Q: The target is a cyclic nucleotide-binding domain-containing protein from a Candidatus Rokubacteria bacterium.

Target sequence: MPERAHPSRVDLRRGSAPVATPVDLLAFLREVRLFTAFAEADLVALAQRLRERTLKKNQVLFREGDPGDEMFLIRRGTVLVSKIVKARVEQLLNRQGPGEFFGEMSLLDGSPRSATIQAETEVTLLTLDHVSLNQLVETSPHAAAVFFYAMVHVFIERLRGSDLRLTEATRWGLEATGLDVEPR

Starting binder sequence: SRAEEILRRLREAPSSEEFFSIAIDGLEDLFRDMLRELFEELRSGRISREEFRRRLVELEKRFASIFGEMVRIRERDDREELYRRLERFARSL

A: All structures and binding changes here are computed predictions, not laboratory measurements.

Q: What happens with E to M at position 28 and F to M at position 31 of the binder?

A: E28 packs against target I156 and forms a salt bridge with R160, while F31 rests on target Y149 and V152. The design is a poorer predicted binder, with no reliable placement on the target. Methionine supplies neither charge nor ring, and either loss may matter.

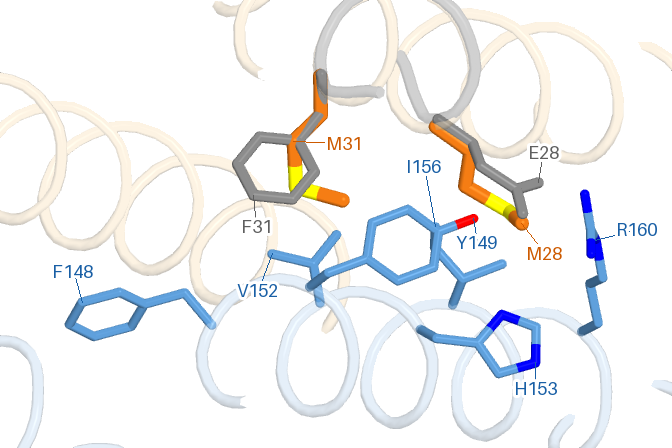
E to M at position 28 and F to M at position 31 near target Y149, V152, I156 and R160, with old side chains gray, new ones orange and target residues blue. Dashes in these pictures mark polar contacts in a single prediction; the text follows the consensus of the predictions, so the two can differ.

Q: What about D to W at position 25 with E to Q at position 28?

A: Both original acids pair with target R160. Predicted affinity decreases, and the binding mode becomes uncertain. Neither replacement is charged, so the arginine probably loses both salt bridges.

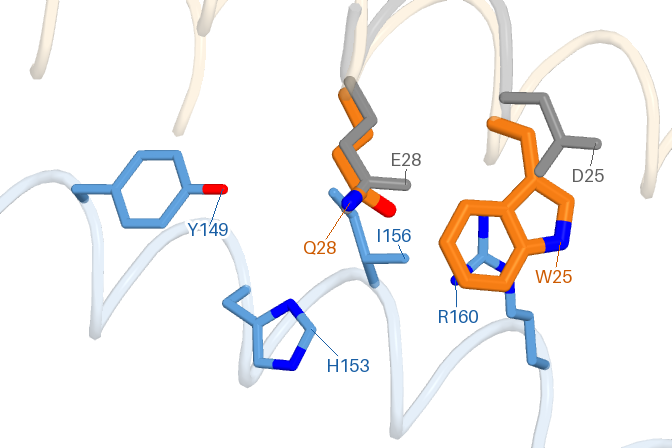
D to W at position 25 and E to Q at position 28, near target I156 and R160.

Q: And F to E at position 31 with R to V at position 74?

A: F31 lies against target Y149 and V152; R74 touches target L159 and hydrogen-bonds to its backbone. This is a poorer predicted binder that finds no convincing position. Glutamate likely suits the nonpolar patch badly, and valine's side chain cannot donate a hydrogen bond.

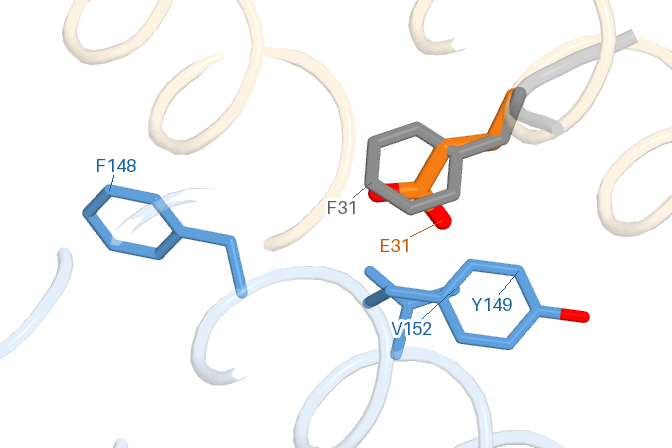
F to E at position 31, beside target F148, Y149 and V152.

Q: How does E to R at position 69 with V to S at position 71 fare?

A: E69 has no consistent target contact, and V71 leans on target L159. Predicted affinity increases, so both mutations are kept. R69 also lacks a consistent partner and S71 only grazes L159, so the contacts do not explain the gain.

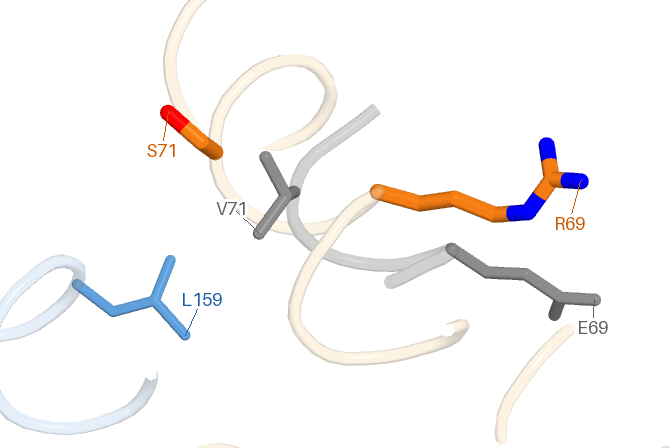
E to R at position 69 and V to S at position 71, with target L159.

Q: On that background, what do A to G at position 64 and R to K at position 74 do?

A: A64 brushes target M105, L108 and F155, and R74 bonds to the target's L159 backbone. The design is a much poorer predicted binder than the best design so far, without a dependable pose. Glycine may loosen the helix, or lysine may reproduce arginine's hydrogen bond poorly.

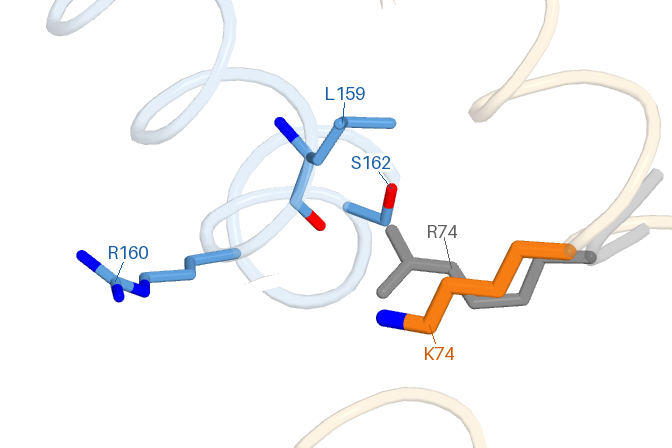
R to K at position 74, near target L159, R160 and S162.

Q: What about R to Y at position 49 alone?

A: R49 sits against target P141. Predicted affinity decreases. The binder adopts a different pose, with Y49 on target H130, L133, N134 and F148. The ring may favor this other patch at the expense of the original arrangement.

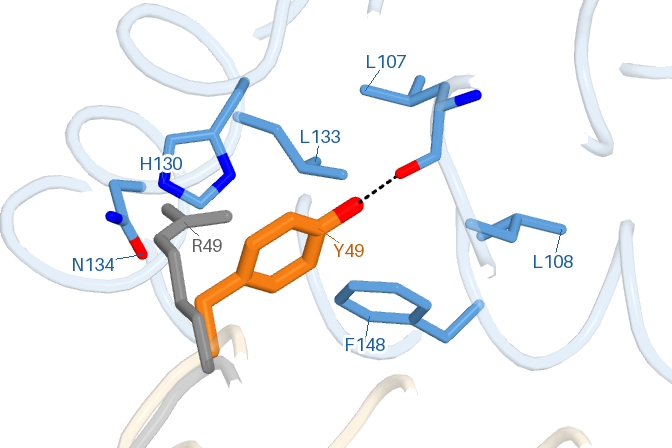
R to Y at position 49, with target H130, L133, N134 and F148.

Q: Suppose we combine F to M at position 52 and F to W at position 67?

A: F52 contacts target P141, while F67 nestles among target V152, F155, I156 and L159. Predicted affinity decreases sharply, and no trustworthy complex emerges. Tryptophan may be too large for that site, though losing the ring at 52 could also contribute.

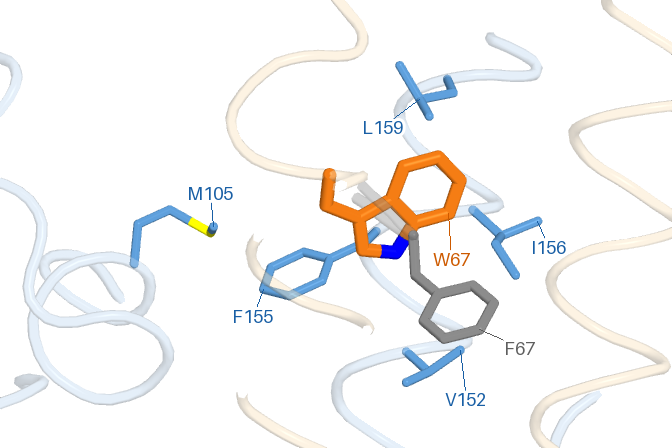
F to W at position 67, among target V152, F155, I156 and L159.

Q: And D to N at position 25 with M to L at position 70?

A: D25 pairs with target R160, and M70 packs against target L159. The result is a far poorer predicted binder whose placement is unclear. Asparagine keeps aspartate's size but not its charge, a plausible cause, although leucine may share the blame.

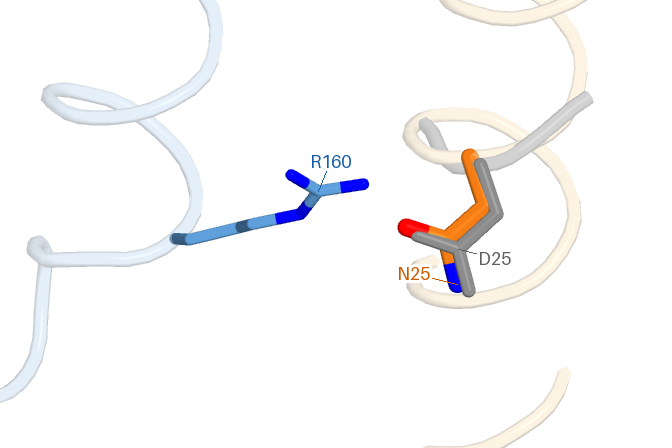
D to N at position 25, beside target R160.

Q: What follows from I to Q at position 24 and R to M at position 74?

A: I24 touches target L159 and R160, and R74 bonds to the L159 backbone. Predicted affinity decreases. The binder sits differently, and neither new residue holds a lasting contact, suggesting that one or both originals anchor this end of the interface.

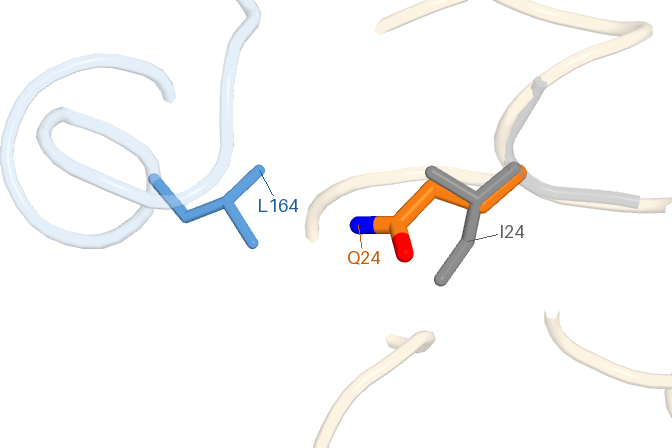
I to Q at position 24, with target L164.

Q: What does D to R at position 25 do by itself?

A: D25 is a salt-bridge partner of target R160. This design is a much poorer predicted binder, with no settled pose. Attraction presumably becomes repulsion, and every replacement tried here removes the negative charge.

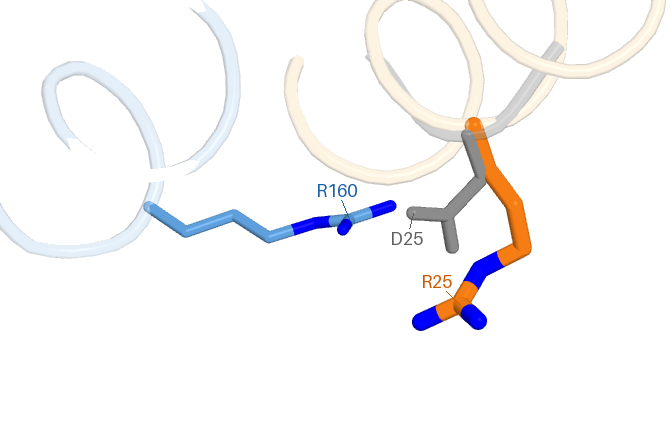
D to R at position 25, next to target R160.

Q: And F to K at position 67?

A: F67 fills the space between target V152, F155, I156 and L159. Predicted affinity decreases greatly, leaving the docking uncertain. Burying a charge among these nonpolar residues is probably costly; together with the tryptophan design, this suggests that both chemistry and size matter.

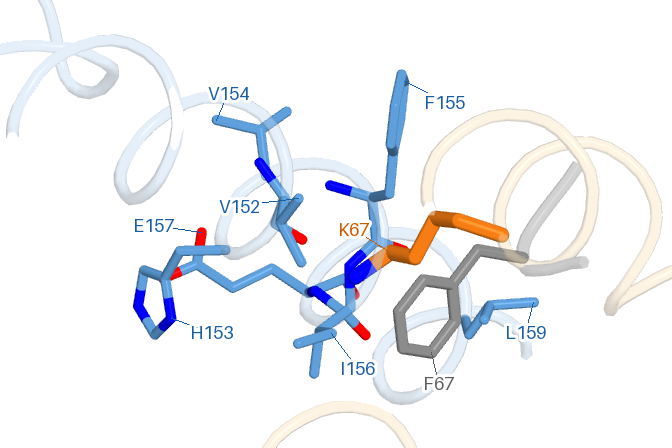
F to K at position 67, among target V152, F155, I156 and L159.

Q: How about E to N at position 60?

A: E60 lies against target F148. The design is a far better predicted binder, and the mutation is kept. N60 hydrogen-bonds to the target's A145 backbone and packs against F148 and Y149. A short, neutral amide likely suits this mostly nonpolar surface better than an acid.

The pose also shifts. Binder L35, R53 and L56 gain contacts with target T177, P141 and L179, respectively, while binder F31, F39 and R49 lose theirs with target F148, H142 and P141.

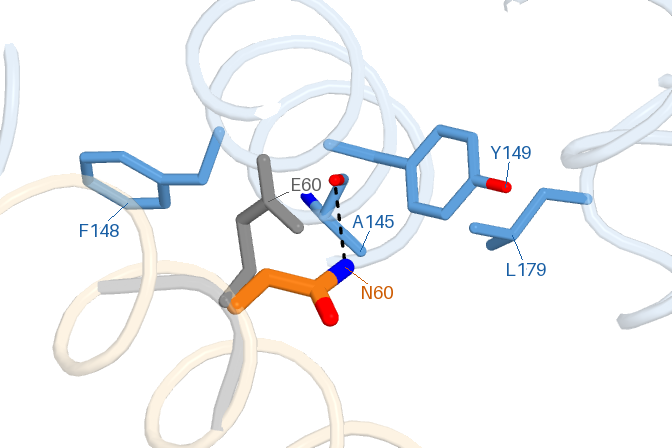
E to N at position 60, with target A145, F148 and Y149.

Q: With N60 in place, what about L to F at position 56 and M to L at position 70?

A: L56 touches target A145 and L179, and M70 touches target L159. Against the best design so far, predicted affinity decreases steeply. F56 meets A145 and T177, and L70 still reaches L159, but N60 loses its backbone hydrogen bond. The larger ring may push the helix away, though both designs containing L70 fare badly, so neither mutation is cleared.

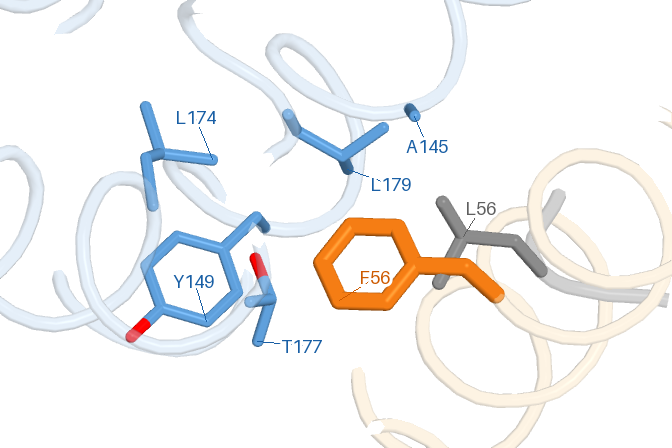
L to F at position 56, near target A145, T177 and L179.

Q: What comes of K to F at position 61 with S to D at position 71?

A: K61 rests on target F148, and S71 skims target L159. This is a better predicted binder, and both mutations carry forward. F61 packs against target L108 as well as F148, and D71 contacts L159. The ring plausibly covers that hydrophobic patch better than lysine, but this pair cannot separate the contributions.

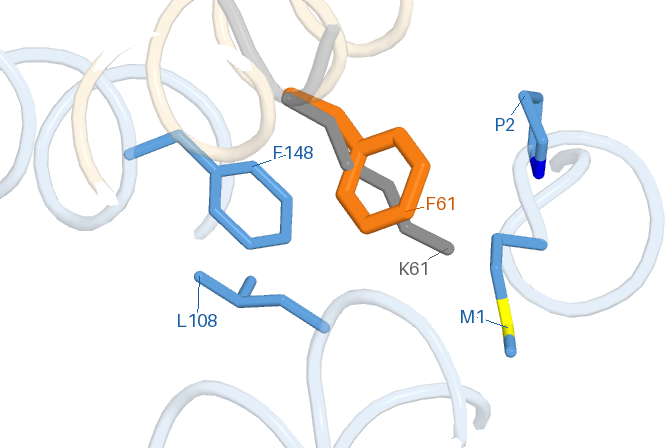
K to F at position 61, beside target L108 and F148.

Q: From there, what about A to I at position 64 and R to E at position 69?

A: A64 lightly touches target L108, F148, M151, V152 and F155. R69 now packs against target M105, forms a salt bridge with D109 and hydrogen-bonds to S111. Predicted affinity decreases substantially. I64 presses on L108, V152 and F155, E69 has no stable partner, and the binder shifts, losing N60's hydrogen bond and V57's contacts with target V137 and P141. Isoleucine may crowd the interface, and glutamate may be repelled by D109.

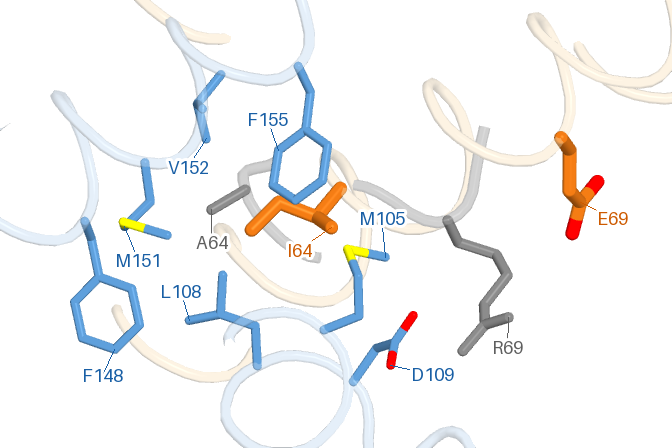
A to I at position 64 and R to E at position 69, with target M105, L108, D109, V152 and F155.

Q: And E to I at position 58 with F to I at position 63?

A: E58 has no regular target contact, and F63 just reaches target V152. The design is a much poorer predicted binder. I58 stays clear of the target, I63 packs against V152, and binder R69 loses its bond to target S111. These small differences hardly explain the drop; F63 might support the binder's own core.

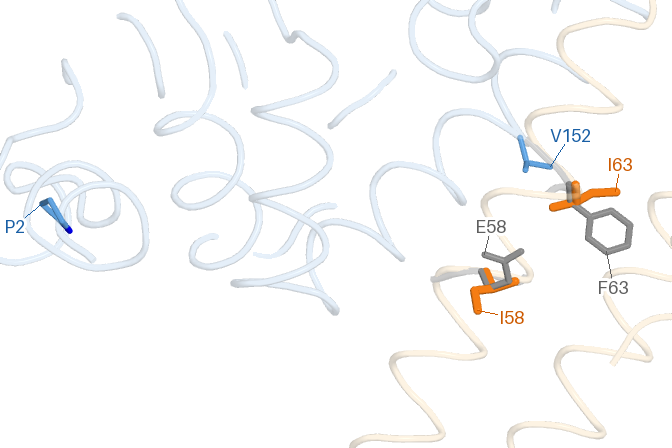
E to I at position 58 and F to I at position 63, with target P2 and V152.

Q: What does F to R at position 61 do?

A: F61 covers target L108 and F148. Predicted affinity decreases markedly. R61 keeps only the F148 contact, the pose moves, and binder R69 loses its bond to target S111. Lysine also misses L108, so this patch appears to prefer a nonpolar ring to a charged chain.

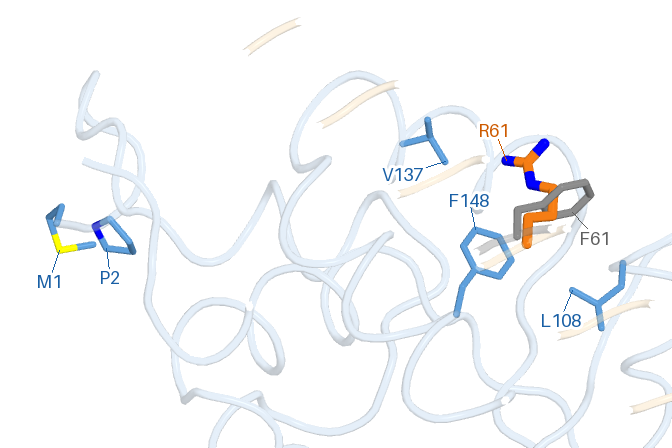
F to R at position 61, near target L108 and F148.

Q: Which design is best overall?

A: The one combining E to N at position 60, K to F at position 61, E to R at position 69 and V to D at position 71. It is a far better predicted binder than the start, with a confidently modelled interface.

Its sequence is: SRAEEILRRLREAPSSEEFFSIAIDGLEDLFRDMLRELFEELRSGRISREEFRRRLVELNFRFASIFGRMDRIRERDDREELYRRLERFARSL

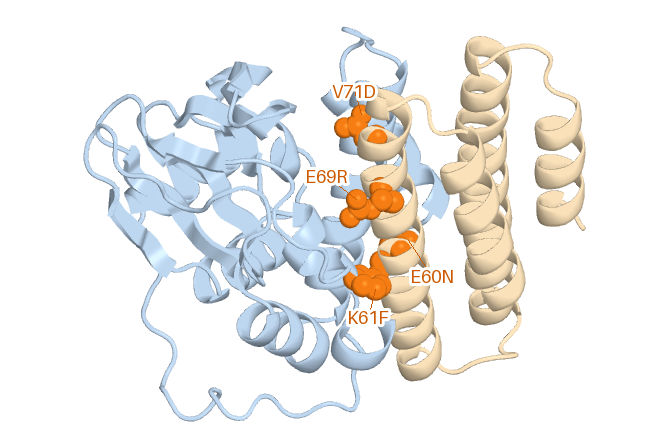
The whole complex, with the target pale blue, the binder pale orange and side chains that differ from the start as orange spheres.

Q: So what does this target want from a binder?

A: The predictions favor a nonpolar center: binder F61 on target L108 and F148, F67 on V152, F155 and I156, and F31 on Y149 and V152. Beside it, they favor neutral N60 bonding to the target's A145 backbone.

Around the edges, they favor acids at binder positions 25 and 28 facing target R160, arginine at 69 facing target D109 and S111, and arginine at 74 reaching the target's L159 backbone. Binder I24, M70 and D71 also pack against L159.

They disfavor positive charge at 25, 61 or 67, and possibly extra bulk at 56, 64 or 67. The evidence is clearest at 25, 60, 61 and 67, where single mutations isolate the effect; most other preferences rest on paired mutations and remain tentative.